In the target's binding site, one acidic side chain stands out: a helical aspartate in a neighbourhood rich in lysine, and several residues of the binder's third loop converge on it. Near it on the helical surface lie a histidine and a phenylalanine, and a loop carrying a lysine and a second aspartate borders them. The target is an Arm DNA-binding domain-containing protein from Chitinophagaceae, and the shown sequence may be only one domain of it.

Target sequence: MCKCSKIRRDGTSLIFIQYCYTSDKRTLLNTEVAIPPAYWKRSRIAANLPEIFGDPEALNKRLKAMLRIVEDIISHAVQKKIIDLLTFVKGTFKPDVGEKML

The binder is a nanobody, numbered sequentially along the chain shown.

Starting binder sequence: DVQLQESGGGSVQAGGSLTLSCTASGLTSSNYPLGWYRQAPGKERELIATIYGQGYIHYKDSVQGRFIITRDNTGDNTKSTVTLQMNRLKPEDTAVYYCNTYIFGRGTETWGQGTRVTVSS

Backbone model:
Amino acid sequence: MCKCSKIRRDGTSLIFIQYCYTSDKRTLLNTEVAIPPAYWKRSRIAANLPEIFGDPEALNKRLKAMLRIVEDIISHAVQKKIIDLLTFVKGTFKPDVGEKML
Amino acid sequence: DVQLQESGGGSVQAGGSLTLSCTASGLTSSNYPLGWYRQAPGKERELIATIYGQGYIHYKDSVQGRFIITRDNTGDNTKSTVTLQMNRLKPEDTAVYYCNTYIFGRGTETWGQGTRVTVSS
């Protein structure tokens, strides 16, 4: 599940992946993808995102890939009986899937 | 494709030290764990140590305090080097040592060819 953060000075918000272990225990994973909040709809980036913010199809594909990686990290941690799942997942996730350096 | 190449195996007297190295290439990110397994003759392959991209480390109980795993994360994300410093070696540590990685997202493992370690009494 992805959520937008508060608006930054440039008019964009960071997108986070929320992992909830229980109702009380959750963590937010920074995707390092930032868009104006008006273009975040139904847990995806709208197709009419202005080009200066990136290609919405490519960005949505990156977000989906990050979600699959997070799910696999969680499954791996459960299988290995890692005690502090939230700390492990947060420390293991890196938002560099398919990233080009700017 | 990810490729793993081990080095540093050899023979040493009990009480001695060896350093194993593994170069992983073809990685697309630094998220992947790198680890060492070993297999002694007639035994199943067993996990010795794993280091994750963020520095989380797991050791098998019998080697904790004697073995040190480290990872070089500098430079290009397409290459990584993991090192296993093995101290106070015992004859029971004699095995073929394998480098391993797990690719998050794909759920696949990749193995090296192995490097032989012999510890004589």

The aspartate is target Asp72. In the starting model, binder Tyr102 hydrogen-bonds to it, Phe104 packs against it, and the backbones of Gly105 and Gly107 also hydrogen-bond to it. Binder Tyr52 meets target His76 and Phe88, Gln54 lies on Gly91 and Thr92, and Asn31 reaches the backbone of Lys94. The structures are modelled, and every gain, loss or standstill below is likewise a computed estimate, not a measurement. Each trial alters the reference, the best design so far.

Trial 1 makes the edit p.Pro33Gly in CDR1. Pro33 has no steady contact with the target. The edited design is a far better predicted binder and becomes the reference. Gly33 touches nothing on the target either, so the change shows only elsewhere: Ser30 now packs on Lys94, framework Tyr37 hydrogen-bonds to Lys80 and Leu47 packs on Lys80, while Gln54 loses its hydrogen bond to Thr92. Glycine is less rigid than proline, which may let the loop settle differently, but the contacts do not prove it.

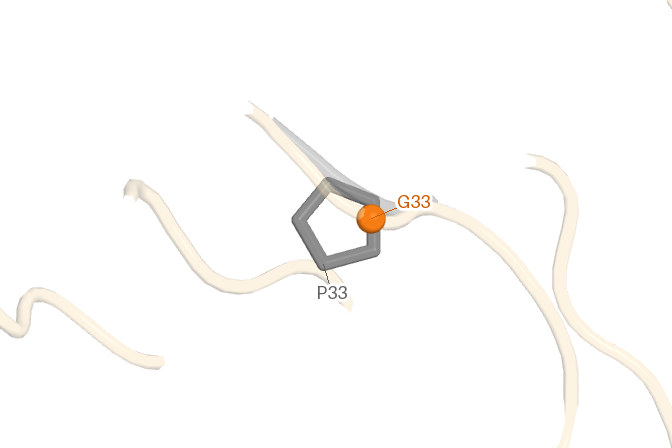
Close-up of p.Pro33Gly, with the old side chain gray and the new one orange; target residues would be blue, but none is close enough to be drawn. The close-ups each come from a single predicted structure, whose polar contacts are dashed; a bond that most other predictions lack is treated as absent in the text.

Trial 2 combines p.Tyr56Arg/p.Gly107Tyr. Tyr56, in CDR2, packs on target Thr87 and Phe88; Gly107, in CDR3, makes only slight contact with Asp72. The modelled interaction gets stronger, and both edits enter the reference. Arg56 keeps the contacts with Thr87 and Phe88, and Tyr107 now packs on Asp72, though Phe104 gives up its contact with Thr92. The added bulk at position 107 probably helps fill space beside Asp72, but the edits arrive together and their shares cannot be separated.

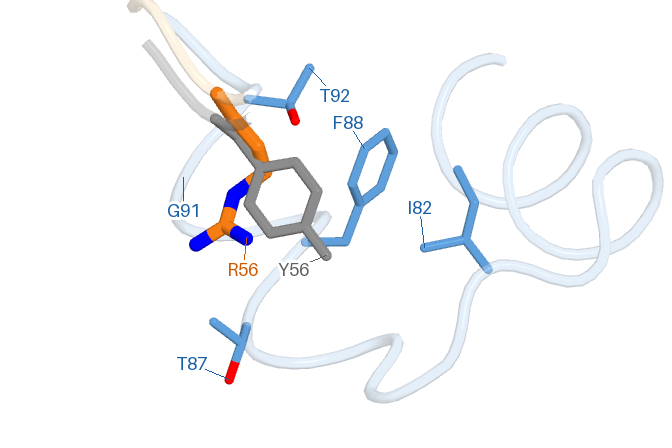
Close-up of p.Tyr56Arg, with target residues Ile82, Thr87, Phe88, Gly91 and Thr92.

Trial 3 makes the edit p.Ser30Arg in CDR1. Ser30 packs on Lys94 and hydrogen-bonds to Asp96 of the target. By the score the result is level with the reference, which stays unchanged. Arg30 still packs on Lys94 but no longer hydrogen-bonds to Asp96, and Arg56 gains a contact with Gly91. Two positive charges sit close together at Lys94, and their repulsion may offset whatever the longer side chain adds.

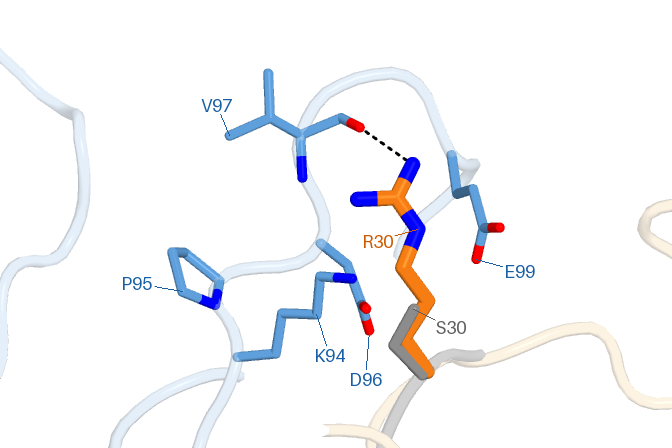
Close-up of p.Ser30Arg, with target residues Lys94, Pro95, Asp96, Val97 and Glu99.

Trial 4 combines p.Asn31Arg/p.Arg106Asn. Asn31 packs on Ile69 and Lys94, and its side chain hydrogen-bonds to the backbone of Lys94 and Asp96; Arg106, in CDR3, packs on Met101. The pair is expected to be a weaker binder, and the reference stands. The whole binder shifts on the target. Arg31 packs on Ile69 and Phe93 and hydrogen-bonds to the backbone of Phe93, while Asn106 finds no steady partner. Tyr52 and Phe104 pick up new neighbours, but Ser30 leaves Lys94 and Gln54 loses a hydrogen bond to the backbone of Phe93. The larger, charged arginine probably does not fit where asparagine did, although this pair alone cannot say which edit costs more.

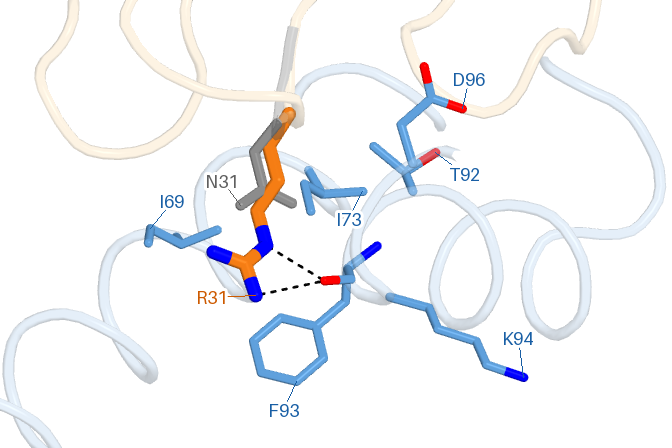
Close-up of p.Asn31Arg, with target residues Ile69, Ile73, Thr92, Phe93, Lys94 and Asp96.

Trial 5 makes the edit p.Arg106Lys, at a residue that packs on Met101. The edited design is predicted to bind about as well as the reference, which is kept. Lys106 makes no steady contact with the target, so the packing on Met101 is lost without a visible penalty. That contact probably contributes little in the model, at least while the positive charge is retained.

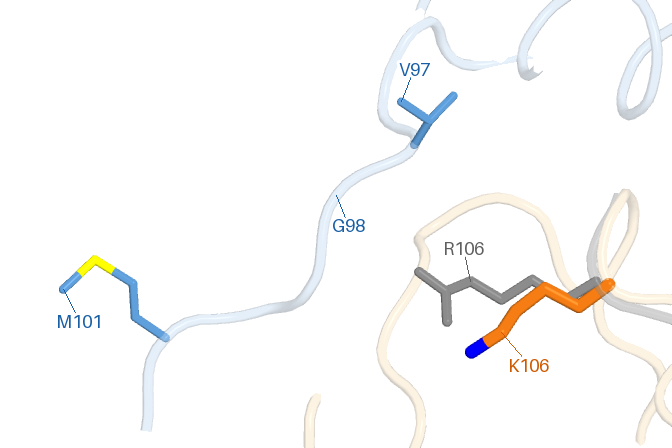
Close-up of p.Arg106Lys, with target residues Val97, Gly98 and Met101.

Trial 6 makes the edit p.Phe104Tyr in CDR3. Phe104 packs on Asp72, Ile73 and His76. The edited design is inferior by the score, so phenylalanine remains in the reference. Tyr104 keeps all three contacts, adds Thr92 and hydrogen-bonds to His76. Yet Tyr52 loses both its hydrogen bond to His76 and its packing there, and Leu47 leaves Lys80. The added hydroxyl may compete with Tyr52 for the same histidine, so a gain at one residue is paid for at another.

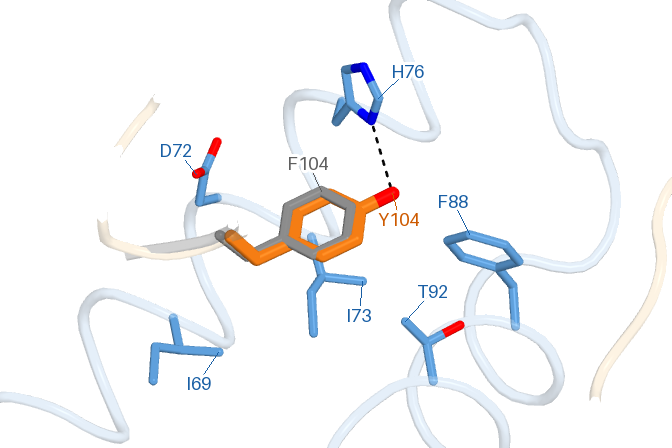
Close-up of p.Phe104Tyr, with target residues Ile69, Asp72, Ile73, His76, Phe88 and Thr92.

Trial 7 makes the edit p.Tyr52His in CDR2. Tyr52 hydrogen-bonds to His76 and packs on His76, Phe88 and Thr92. The modelled interaction gets much weaker, and the edit is dropped. His52 still packs on Phe88 and Thr92 but no longer touches His76. New contacts from Arg56 to Gly91, Tyr102 to His76 and Phe104 to Thr92 do not make up for it. The smaller ring probably cannot cover the same ground as tyrosine.

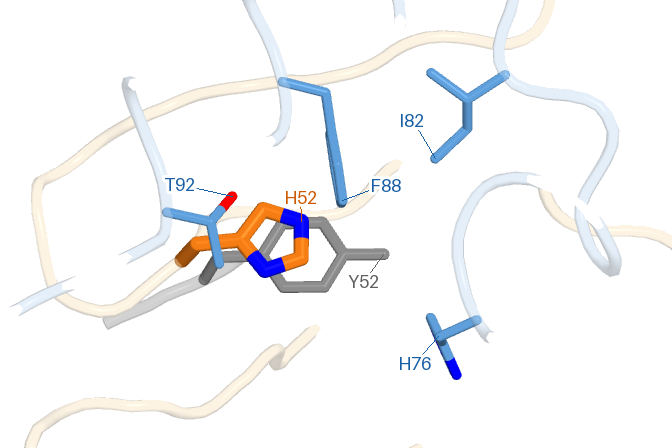
Close-up of p.Tyr52His, with target residues His76, Ile82, Phe88 and Thr92.

Trial 8 makes the edit p.Ser29Glu in CDR1. Ser29 lies at the edge of the interface, with little more than a brush against Asp96. The edited design is a better predicted binder, and Glu29 joins the reference. Its side chain hydrogen-bonds to the backbone of Gly98 and packs on Met101; nearby, Arg106 now packs on Lys100, and Arg56 packs on Gly91. The likely gain is reach: glutamate is long enough to bring a polar group to a stretch of the target that serine leaves almost unused.

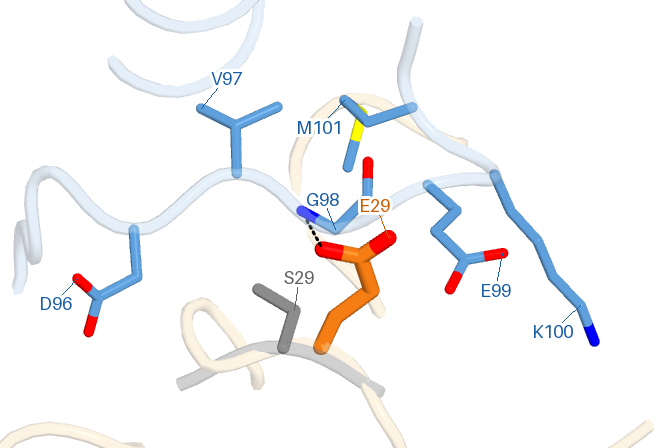
Close-up of p.Ser29Glu, with target residues Asp96, Val97, Gly98, Glu99, Lys100 and Met101.

Trial 9 makes the edit p.Tyr102Phe in CDR3. Tyr102 hydrogen-bonds to Asp72 and packs on it. Without the hydroxyl, the design is expected to be a weaker binder, and the reference keeps its tyrosine. Phe102 has no steady contact with the target. Glu29 also loses its hydrogen bond to the backbone of Gly98, Gln54 loses one to the backbone of Thr92, and the backbone of Gly105 loses one to Arg68. Phenylalanine cannot offer a side-chain hydrogen bond to the acidic Asp72, which probably accounts for at least part of the decline.

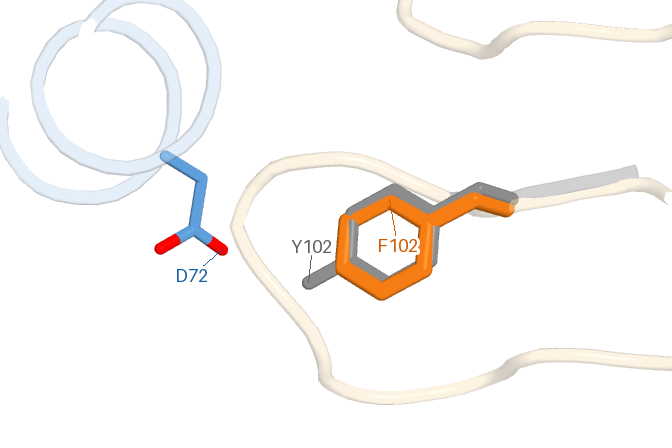
Close-up of p.Tyr102Phe, with target residue Asp72.

Trial 10 combines p.Glu29Met/p.Asn31Tyr. Glu29 hydrogen-bonds to the backbone of Gly98 and packs on Met101; Asn31 packs on Ile69 and Lys94 and hydrogen-bonds to the backbone of Lys94 and Asp96. The double edit is far inferior by the score and is not carried forward. The model cannot place this binder reliably, so no new contacts can be read. Methionine cannot replace glutamate's side-chain hydrogen bond, which may contribute, but the loss cannot be divided between the two positions.

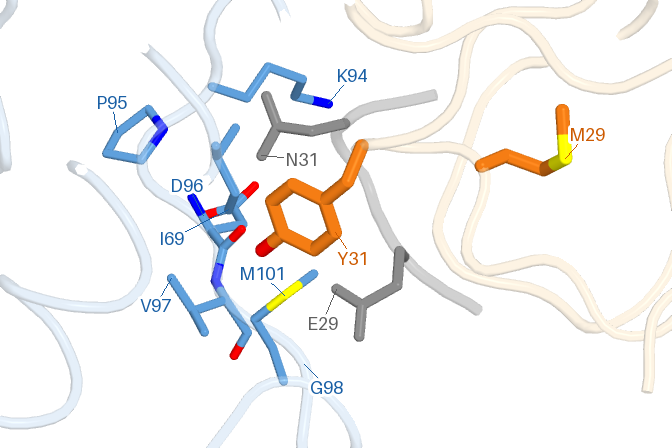
Close-up of p.Glu29Met/p.Asn31Tyr, laid onto the earlier design's placement, with target residues Ile69, Lys94, Pro95, Asp96, Val97, Gly98 and Met101.

Trial 11 makes the edit p.Phe104Pro, where the phenylalanine packs on Asp72, Ile73 and His76. This is a far poorer predicted binder, and the reference is unchanged. No trustworthy placement emerges, so the new contacts remain unknown. Proline lacks the aromatic ring that covers this part of the helices, and that loss is a plausible cause.

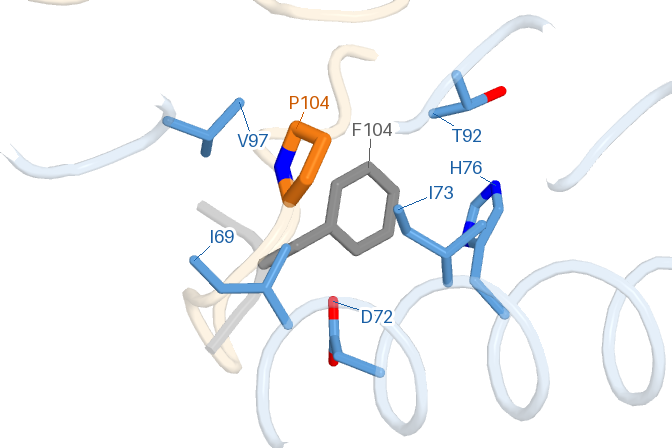
Close-up of p.Phe104Pro, with target residues Ile69, Asp72, Ile73, His76, Thr92 and Val97.

Trial 12 makes the edit p.Gln54Gly in CDR2. Gln54 packs on Gly91, Thr92 and Lys94 and hydrogen-bonds to the backbone of Thr92. The modelled interaction holds roughly steady, and the reference stays as it is. Gly54 keeps only faint contact with Gly91 and Lys94, and Tyr37 no longer packs on Lys80. Contacts are lost with no clear change in the prediction, so those made by Gln54 probably carry little weight.

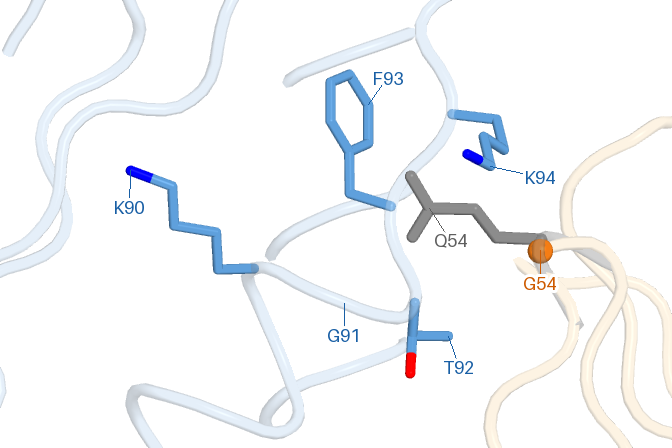
Close-up of p.Gln54Gly, with target residues Lys90, Gly91, Thr92, Phe93 and Lys94.

Trial 13 makes the edit p.Gly53Tyr, also in CDR2. Gly53 comes near Lys94 but scarcely contacts it. The outcome is again a near tie, and glycine stays in the reference. Tyr53 packs on Lys94, and Gln54 hydrogen-bonds to the backbone of Gly91 instead of Thr92. Asn31 loses its hydrogen bond to the backbone of Asp96, and Tyr37 stops packing on Lys80. The new aromatic contact is probably offset by these losses.

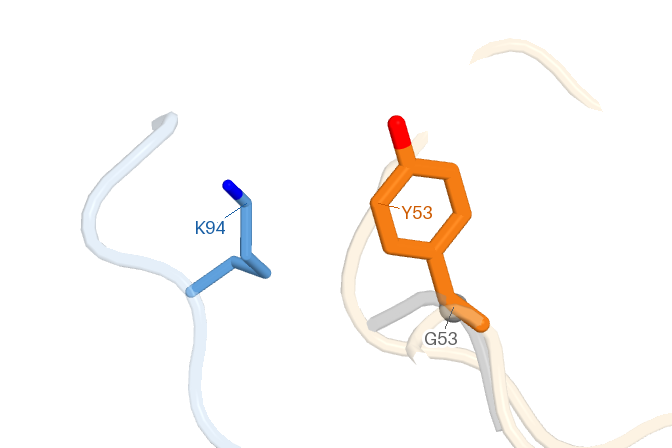
Close-up of p.Gly53Tyr, with target residue Lys94.

Trial 14 makes the edit p.Tyr52Arg, replacing the tyrosine that hydrogen-bonds to His76 and packs on His76, Phe88 and Thr92. The design is expected to be a much weaker binder, and Tyr52 is retained. The complex is not modelled with confidence, so the arginine's contacts cannot be described. A flexible, charged chain is probably a poor substitute for an aromatic ring beside Phe88.

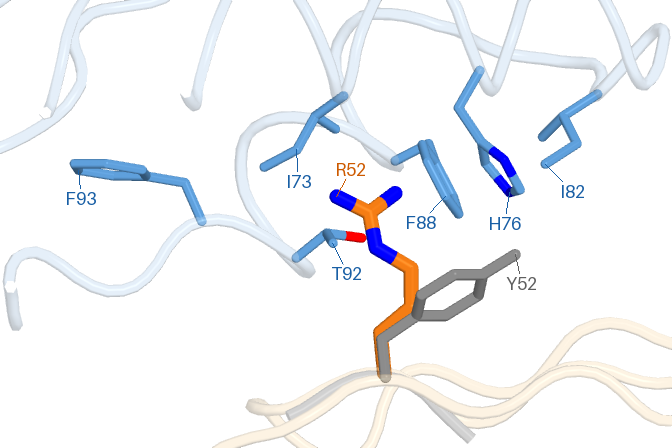
Close-up of p.Tyr52Arg, laid onto the earlier design's placement, with target residues Ile73, His76, Ile82, Phe88, Thr92 and Phe93.

Trial 15 combines p.Asn31Tyr/p.Tyr107Phe. Asn31 packs on Ile69 and Lys94 and hydrogen-bonds to the backbone of Lys94 and Asp96; Tyr107 packs on Arg68 and Asp72. The pair is far inferior by the score, and neither edit is kept. Tyr31 packs on Ile69 and Phe93 without the backbone hydrogen bonds, and Phe107 keeps Asp72 but loses Arg68. Glu29 lets go of both Gly98 and Met101, and Ser30 leaves Lys94. The bulkier Tyr31 may disturb its neighbours in CDR1, though the effect of Phe107 is not isolated.

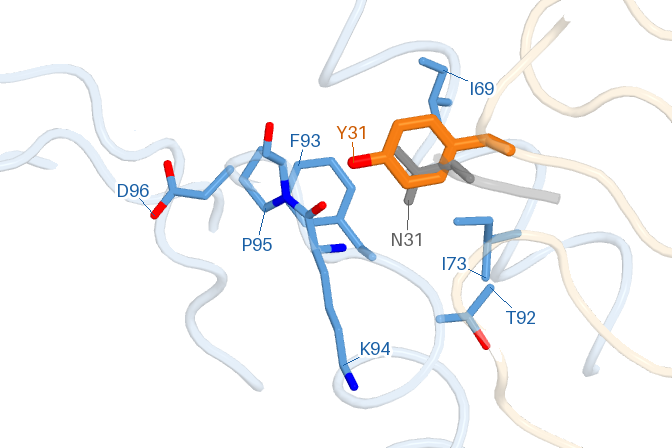
Close-up of p.Asn31Tyr, with target residues Ile69, Ile73, Thr92, Phe93, Lys94, Pro95 and Asp96.

Trial 16 makes the edit p.Asn31Ile alone, at the same asparagine with its packing on Ile69 and Lys94 and its two hydrogen bonds to the target's backbone. The modelled interaction gets far weaker, and the reference keeps Asn31. The binder cannot be placed dependably, so there are no new contacts to compare. Isoleucine's side chain cannot form hydrogen bonds, and losing that ability is the likeliest reason.

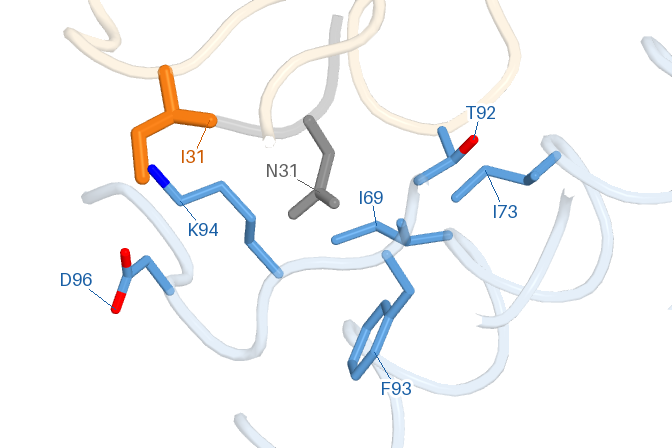
Close-up of p.Asn31Ile, laid onto the earlier design's placement, with target residues Ile69, Ile73, Thr92, Phe93, Lys94 and Asp96.

Trial 17 combines p.Asn31Arg/p.Arg106Tyr. Asn31 has the contacts just described; Arg106 packs on Lys100 and Met101, with its positive charge close to that of Lys100. The pair is a far poorer predicted binder, and the reference remains in place. The binder shifts, Arg31 retains only Ile69, and Tyr106 has no steady contact. Glu29 loses Gly98 and Met101, and Ser30 loses Lys94, while Tyr52 gains Ile82 and Phe104 gains Thr92. Relieving the like charges at Lys100 does not rescue the design; the loss of Asn31's hydrogen bonds probably matters more, but the pairing leaves this open.

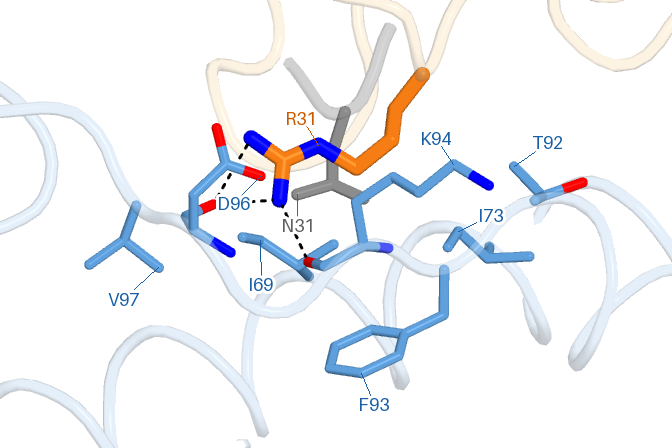
Close-up of p.Asn31Arg, with target residues Ile69, Ile73, Thr92, Phe93, Lys94, Asp96 and Val97.

The overall best is therefore the reference set in trial 8, carrying p.Ser29Glu/p.Pro33Gly/p.Tyr56Arg/p.Gly107Tyr relative to the start. It is a far better predicted binder than the starting design, and its interface is modelled with confidence. Whether it binds in reality is unknown.

Final binder sequence: DVQLQESGGGSVQAGGSLTLSCTASGLTESNYGLGWYRQAPGKERELIATIYGQGRIHYKDSVQGRFIITRDNTGDNTKSTVTLQMNRLKPEDTAVYYCNTYIFGRYTETWGQGTRVTVSS

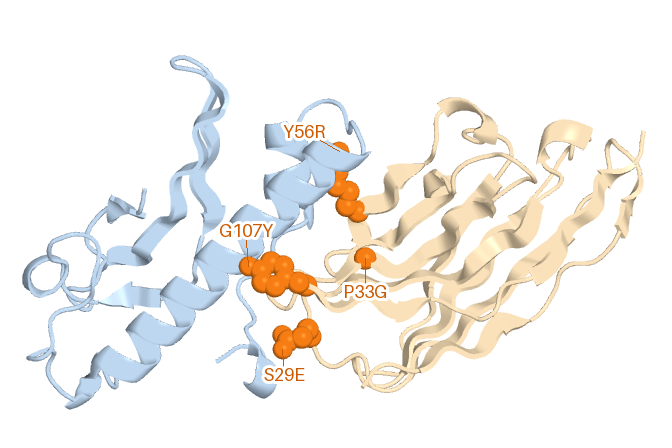
The whole final complex, with the target pale blue, the binder pale orange, and the side chains that differ from the start shown as orange spheres.

What this target wants, as far as the predictions go, is a binder that holds both the helical face and the loop beside it. On the helices, they favor tyrosine at position 52, against His76, Phe88 and Thr92; histidine and arginine both fare far worse there. They favor phenylalanine at 104, an aromatic side chain without a hydroxyl, over tyrosine and, by a wider margin, over proline. At 102 they favor tyrosine, whose hydrogen bond to Asp72 is missing when phenylalanine takes its place.

On the loop, asparagine at 31 looks hardest to replace. Isoleucine alone is far worse, and the arginine and tyrosine variants also lose, though always alongside a second edit. A small polar side chain that can hydrogen-bond to the backbone of Lys94 and Asp96 is the safest choice. Glutamate at 29 is favored over serine for its reach to Gly98 and Met101, and glycine is strongly favored over proline at 33, for reasons the contacts do not settle. Arginine at 56 and tyrosine at 107 are favored as a pair, with their separate contributions unknown.

Positions 30, 53 and 54 look more tolerant: the single edits tried there barely move the prediction. So does lysine at 106, while asparagine and tyrosine at that position were seen only together with an edit at 31. The predictions advise against giving up the polar contacts of Asn31 and Tyr102 or the aromatic cover of Tyr52 and Phe104, and they show no benefit from extra positive charge beside Lys94. They also caution against counting contacts one residue at a time, because a new contact can cost a neighbour its own.